# Shaping a minibinder against CDP-tyvelose epimerase

The starting design is a helical minibinder of 90 residues, modelled against CDP-tyvelose epimerase.

Target sequence: MRVIVTGSSGLIGSAAVRHWDALGNEVIGIDNDMRATFFGPDGSTKWNQSRLEQETKNFRTVSLDIRDRDGVLDLFKNEPPDLVIHCAAQPSHDKAAAIPFLDFEVNANGTLNLLEGTRQHAPEAVFCHMSTNKVYGDAPNELPLDELETRWEYAREEDYDGISESCRIDQTMHSLFGASKTAADVLAQEYGKYFGLKTGIFRGGCLTGASHSGVELHGFLSYLVHVAVTGKPYTIFGYKGKQVRDQIECSDVVKAFEAFSKNPRPGEVYNIGGGRENAASVLECIQKIEDISGHKVEWTLGDDNRKGDHICYISDLSKLRRDYPDWDIRVSLDEILRQMIASEESKLATA

Starting binder: MDEMTEAEEKIFDSMSEEEALAFLDAAEEMEQSEMSLDEFFEELAEYLSEMGIPQENQNQLMDQLQEEFGGSGEEEIIAFGRKVRRRLAR

Co-folded model of the target and the binder:
Amino acid sequence: MRVIVTGSSGLIGSAAVRHWDALGNEVIGIDNDMRATFFGPDGSTKWNQSRLEQETKNFRTVSLDIRDRDGVLDLFKNEPPDLVIHCAAQPSHDKAAAIPFLDFEVNANGTLNLLEGTRQHAPEAVFCHMSTNKVYGDAPNELPLDELETRWEYAREEDYDGISESCRIDQTMHSLFGASKTAADVLAQEYGKYFGLKTGIFRGGCLTGASHSGVELHGFLSYLVHVAVTGKPYTIFGYKGKQVRDQIECSDVVKAFEAFSKNPRPGEVYNIGGGRENAASVLECIQKIEDISGHKVEWTLGDDNRKGDHICYISDLSKLRRDYPDWDIRVSLDEILRQMIASEESKLATA
Amino acid sequence: MDEMTEAEEKIFDSMSEEEALAFLDAAEEMEQSEMSLDEFFEELAEYLSEMGIPQENQNQLMDQLQEEFGGSGEEEIIAFGRKVRRRLAR
């Protein structure tokens, strides 16, 4: 089967590339060559592509900006996919661009180009759209919270499972980035509902990479581990450190894409995150890191005025679990932290 | 219009173009919302990860920002973001 992955050098995209390559598929990555040029440790313009190619058997990258409508349509015409994994949009190489134009052109127009390529040239393909919980804007923060000893917690019993896909995406503050992602999210839904394309929309939150391949450690959680292992002091700047996020490892995201691809439900939206079981506050993450690693984290509360009294975001996974009962979280928060700690300690041993 | 401090210049000179763009996205989001500094660092790490920035580079940037702004408020990071935008627009 032919799989097209956009954002193939990013966290989720590279995990998707490795997954489908390991299953014996042809994988084509769409990525901006300029990013590869700027980040290679050997100065190669193809550093990121070279690394993925060394780890894969049937992967190659096409140098293509998804804003290039004719280029996207030509690619889909000449190499029609069976599966599209469209990962989160990436900043352009444009050095002088105003960020609002760039965000919209990449996130919204780029997604439209990919959806049209699919509709015109590969209408039977499954299209997995990696969206974001930022499409909900500030609406999740309207839920009442209780202050507990180590976390902010939903006050009402009906909110215990977290934020569902019924949470509104309108009449709320998003940021300009969030607004551009909302446009892409709705476009992918509409192509499923209106045109019958096999689009699935996955609204992700705190995504992390603790994969056994050890290549893509990412996110704020990985930074907390870095602070603990290196002995740097850390200052907490809000919510008394009780702000809650649910963490999901990239392999569990990719397995949700796979579950959808085997039984697509056109235009359906799923929250994708760690859920109640992988939810923790900053204070709770620090405690877990200390317990697992044996390092003590020297932390303090910062002096800035908190911008709110409380925040909590937990993904309600009920819809995803109902529609795809064989899918579940397989990588616990503790396992994520163990892998991150081992990786950071290994780096110090070789320093 | 304030010029960059010596510490801000050091941070800016250490950023790749993509790191600077990720930083601007996070700083603009903080300026436009009620985001705390902790949320700013979460968003910055998310943007860097989506761009495929190696974790060591992410950690280096966040170490520098924590060191320079860890005793400061959101206003100082927002002001630095405006300076970075002006530099990238040249």

The binder's helix 3 lies across the target's Phe220 and Phe237, reaching Lys134 and Arg245 with acidic side chains. Helix 4 rests against target Tyr223 and His226, while helix 2 runs past Ser175 and Leu176. Every structure and binding outcome here is a computer prediction, not a measurement. Each step makes replacements in the template, the best design up to that point.

## Helix 4 and its neighbours

Are N59S and D63G together neutral for predicted binding? No, they are severely detrimental, and the template stays. Binder Asn59 lies against target Tyr223 and His226 and hydrogen-bonds to Glu344, while Asp63 hydrogen-bonds to Tyr223 and His226 and touches Lys232. The variant cannot be placed reliably, so its contacts are unknown. Shorter side chains may lose these bonds, and glycine may loosen the helix, but neither replacement can be blamed separately.

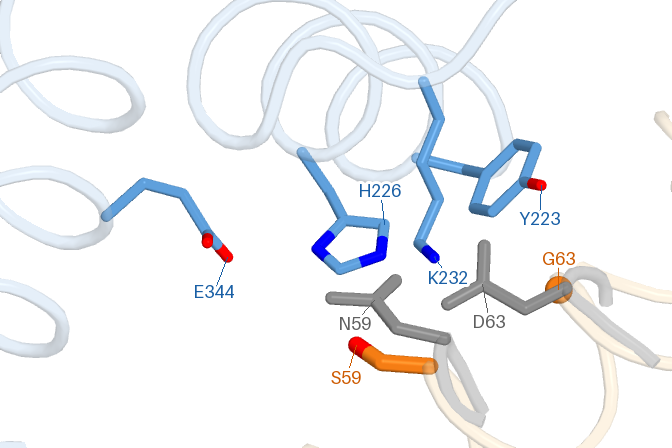
N59S and D63G laid onto the earlier pose near target Tyr223, His226, Lys232 and Glu344, with old side chains gray, new ones orange and target residues blue. The close-ups each come from a single predicted structure, whose polar contacts are dashed; the text counts only contacts that most of the models share.

Do M62L and G70S hurt the binder's modelled binding? No, it is essentially unchanged, and neither is kept. Leucine in helix 4 meets target Tyr223 as methionine does, suggesting that either hydrophobic side chain serves. Loop position 70 only grazes target Thr235 and Phe237, before and after.

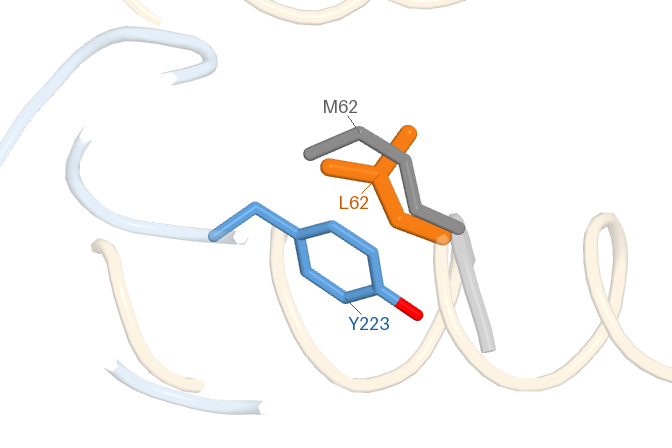
M62L beside target Tyr223.

Is it true that L37M with E74Q would favor binding? No, predicted binding is about the same, so the template stands. Methionine in helix 3 preserves leucine's contact with target Phe237. In helix 5, Glu74 rests on target Lys307, whereas glutamine merely brushes Asn305 and Arg306.

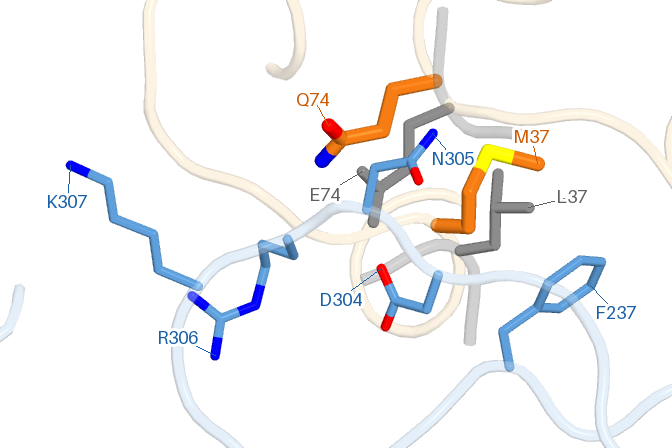
E74Q and L37M with target Phe237 and the stretch from Asp304 to Lys307.

## Helix 2 and the start of helix 3

What does D25R do to target engagement? It is predicted to strengthen it, and the variant becomes the template. Asp25 in helix 2 sits close to the target's Asp103, a pairing of like charges. Arginine forms a salt bridge with that residue and also lies against target Phe177. Turning repulsion into attraction is the likely reason for the gain.

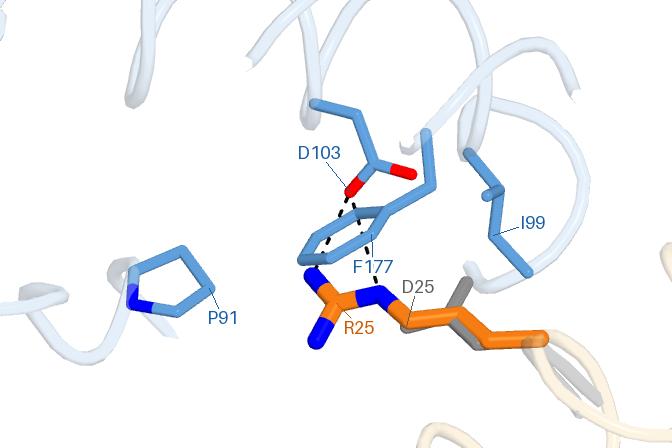
D25R among target Pro91, Ile99, Asp103 and Phe177.

After S33L and E39S, does the binder attach better than before? Yes, it is predicted to, and both carry forward. At the end of helix 2, Ser33 makes a backbone hydrogen bond with target Arg306; leucine instead nestles against Met173, His174 and Ser175. In helix 3, Glu39 gives up its hydrogen bond to target Tyr239 and its salt bridge with Arg245, and serine bonds to Asp309. Added hydrophobic contact and one less acid near Asp309 could both help, though their shares cannot be separated.

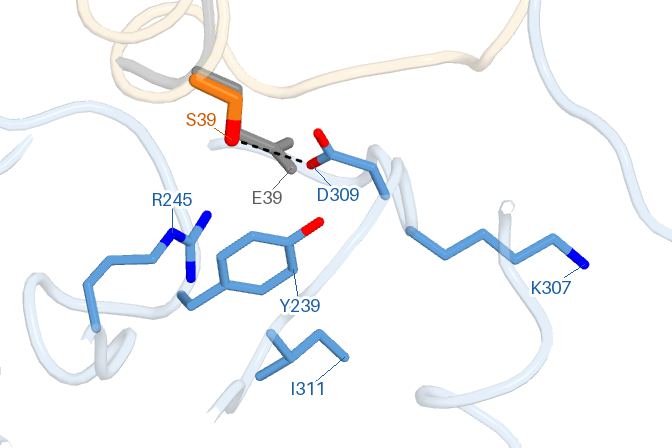
E39S near target Tyr239, Arg245, Lys307, Asp309 and Ile311.

Is A20I a gain or a loss for binding? Seemingly neither: the prediction is a wash, and alanine stays. Both side chains at this helix 2 position only skim target Ala96, so the added bulk apparently finds nothing to fill.

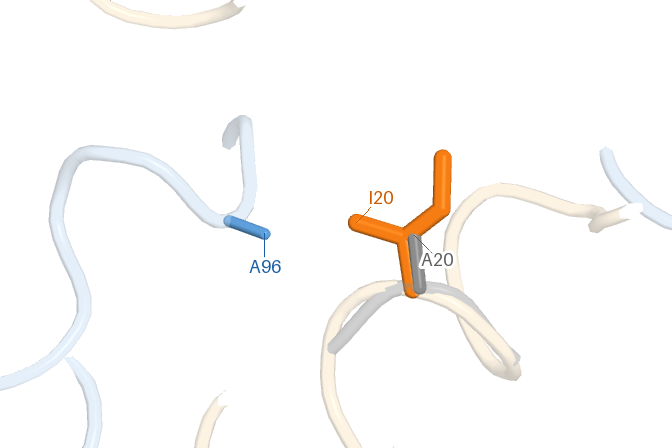
A20I next to target Ala96.

Is E17D neutral as far as binding goes? Yes, it is computed to be neutral and is not adopted. Glu17 in helix 2 only grazes target His93, Asp94 and Ala96, and the shorter aspartate makes no lasting contact. There was probably little to lose.

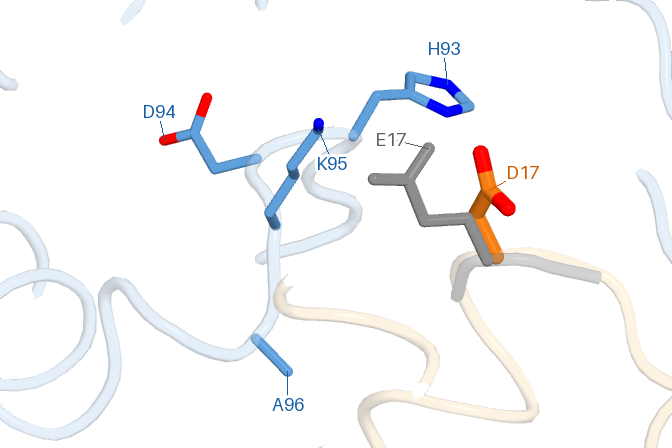
E17D near target His93, Asp94, Lys95 and Ala96.

## Helix 3 and the loops flanking helix 2

Do S16F and D38W hurt binding? No, modelled binding hardly changes, and the template is retained. Loop position 16 touches target Phe39 as either serine or phenylalanine. Binder Asp38 in helix 3 hydrogen-bonds to target Gln243 and the backbone of Phe237. Tryptophan exchanges those bonds for packing against Phe220, Leu224, Tyr234, Gln243 and Val282, which may be a roughly even trade.

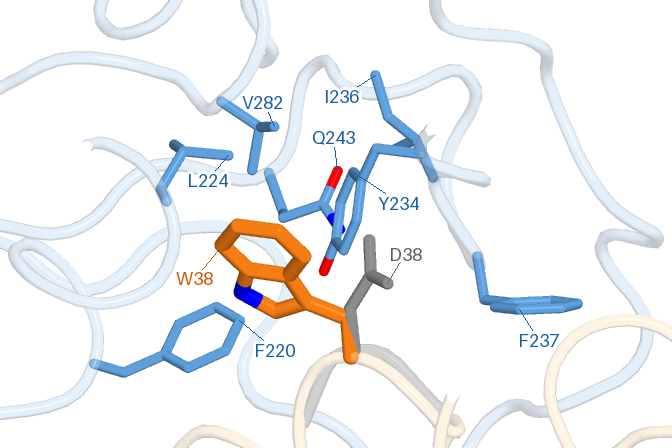
D38W among target Phe220, Leu224, Tyr234, Phe237, Gln243 and Val282.

Would M35K favor binding relative to the template? No, it is predicted to disfavor binding, so methionine remains. Both residues, in the loop before helix 3, lie against target Asp309, yet lysine forms no salt bridge there. Binder Gln32 loses its hold on target Ser175 and Leu176, and Asp38 loses a backbone bond to Phe237. Lysine may unsettle this turn, at a cost that a new salt bridge from binder Glu50 to target Lys181 does not repay.

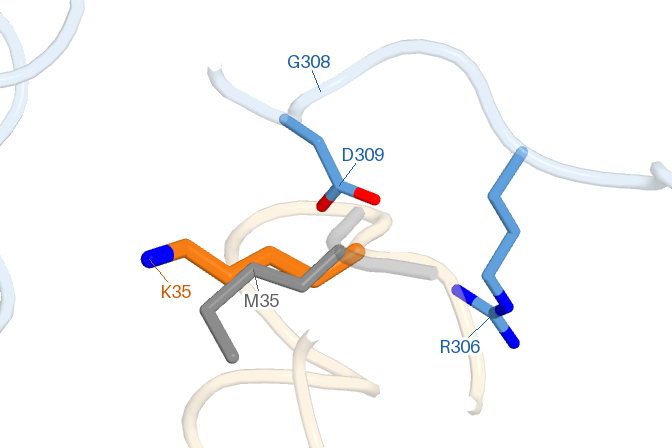
M35K beside target Arg306, Gly308 and Asp309.

What follows from E42V for target engagement? Probably no change, according to the prediction, and it is set aside. Glu42 in helix 3 contacts target Phe220 and forms a salt bridge with Arg245. Valine still touches both but cannot pair charges, which suggests that this bridge is dispensable.

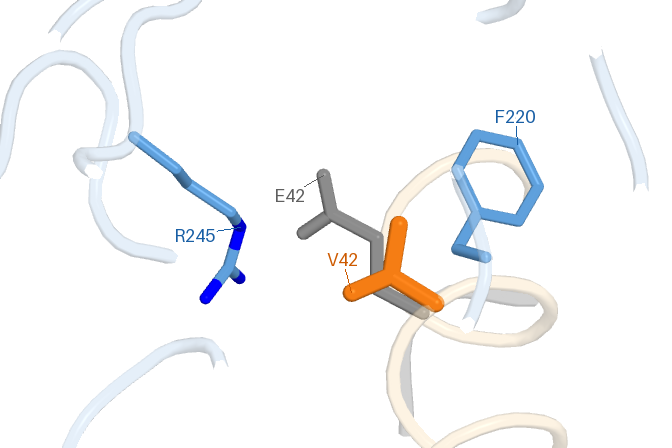
E42V with target Phe220 and Arg245.

With E34D and E74R, does the binder attach better? Yes, the modelled attachment improves, and this becomes the template. Asp34 keeps the binder loop's backbone hydrogen bond to target Gly308 and adds a salt bridge with Arg306. Position 74 still rests on Arg306, though arginine now brings a like charge close to it. The new bridge is a plausible source of the gain, but neither replacement is tested alone.

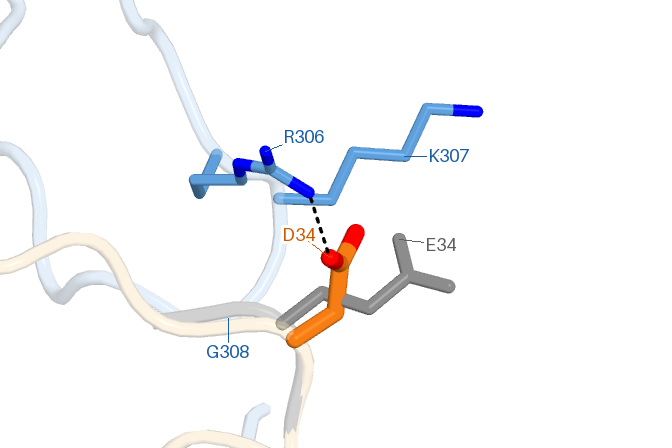
E34D alongside target Arg306, Lys307 and Gly308.

Is the variant with L21I and D38F a gain or a loss? It looks like neither in the prediction, and both are dropped. Leu21 in helix 2 sits against target Pro91, Ala96 and Ile99, while isoleucine only brushes Pro91 and Ile99. Binder Phe38 gives up aspartate's hydrogen bonds, escapes its like-charge encounter with target Asp309, and presses against Phe220, Phe237, Gln243 and Val282. Gains and losses may cancel.

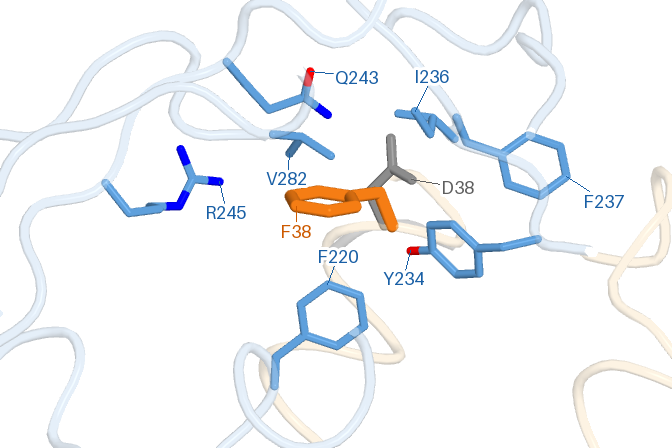
D38F among target Phe220, Tyr234, Phe237, Gln243, Arg245 and Val282.

## Along helix 2

Is S16N a neutral change? Yes, predicted binding holds level, and serine stays. In this template, Ser16 in the loop before helix 2 scarcely reaches target Phe38, and asparagine scarcely reaches Gly43. The position seems too peripheral to matter much.

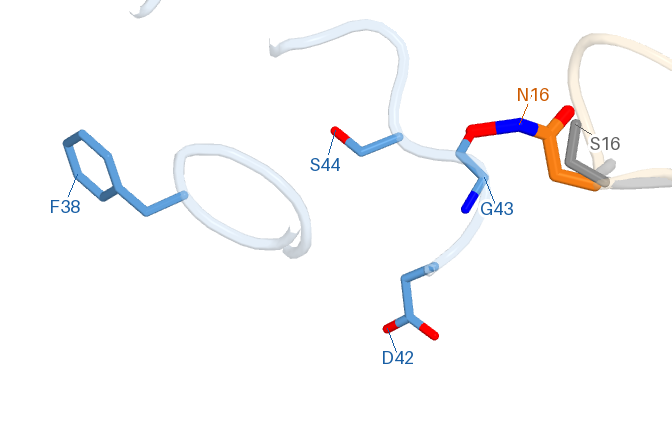
S16N near target Phe38, Asp42, Gly43 and Ser44.

Do E29D and E56R hurt binding? No, computed binding is much the same, and neither is taken up. Aspartate in helix 2 preserves glutamate's hydrogen bond and packing with target Ser175. In helix 4, Glu56 just grazes target Pro41 and arginine finds no stable partner, so the charge reversal probably goes unfelt.

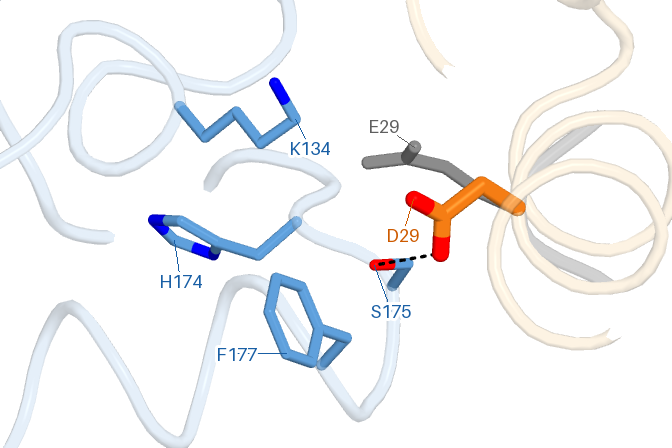
E29D with target Lys134, His174, Ser175 and Phe177.

Is it true that L33I with L88F would favor binding? No, the prediction is about unchanged, and the template holds. Binder Ile33 keeps leucine's contacts with target Met173 and Ser175 but loses His174. In helix 5, phenylalanine touches target Ala96 just as leucine does. Both sites appear to tolerate another hydrophobic shape.

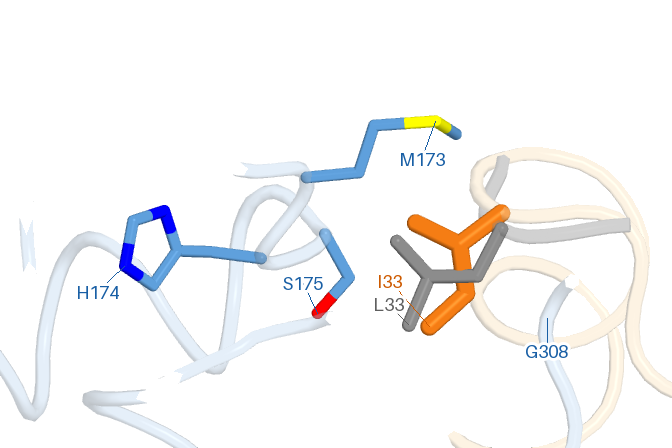
L33I beside target Met173, His174, Ser175 and Gly308.

## The interface as a whole

The best design carries D25R, S33L, E34D, E39S and E74R. It is predicted to bind far better than the starting design, with a confidently modelled interface.

Final binder: MDEMTEAEEKIFDSMSEEEALAFLRAAEEMEQLDMSLDSFFEELAEYLSEMGIPQENQNQLMDQLQEEFGGSGREEIIAFGRKVRRRLAR

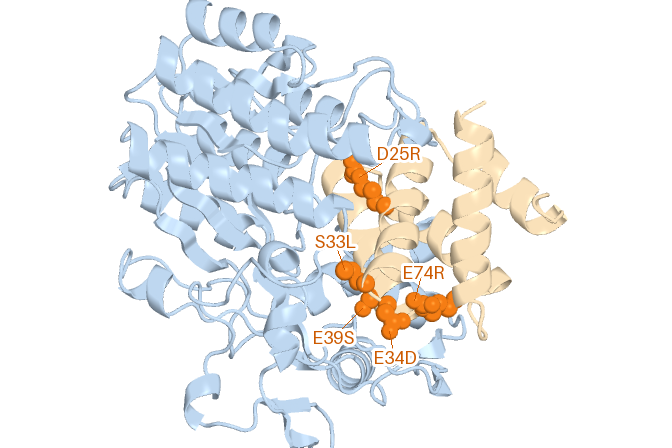
The final complex, with the target pale blue, the binder pale orange and side chains that differ from the start as orange spheres.

So what does this target want from a binder? The predictions favor arginine at binder position 25, facing target Asp103 and Phe177, the one gain traced to a single replacement. They also favor leucine or isoleucine at 33, against target Met173 and Ser175, together with a small polar serine at 39 near Asp309. Aspartate at 34, bridging to target Arg306, is favored in combination with Arg74.

The modelled core pairs hydrophobic binder residues 37, 41 and 62 with target Phe237, Phe220 and Tyr223, while binder Glu43 and Glu46 meet Lys134. Polar Asn59 and Asp63 sit against target Tyr223 and His226 and are best preserved. Binder position 38 accepts aspartate or an aromatic ring in the combinations tried, and 42 accepts valine. Replacements at the fringe, at 16, 17, 20, 56 and 70, bring no predicted benefit.

The predictions argue against an acid at binder position 25, lysine at 35, and cutting 59 and 63 back to serine and glycine together.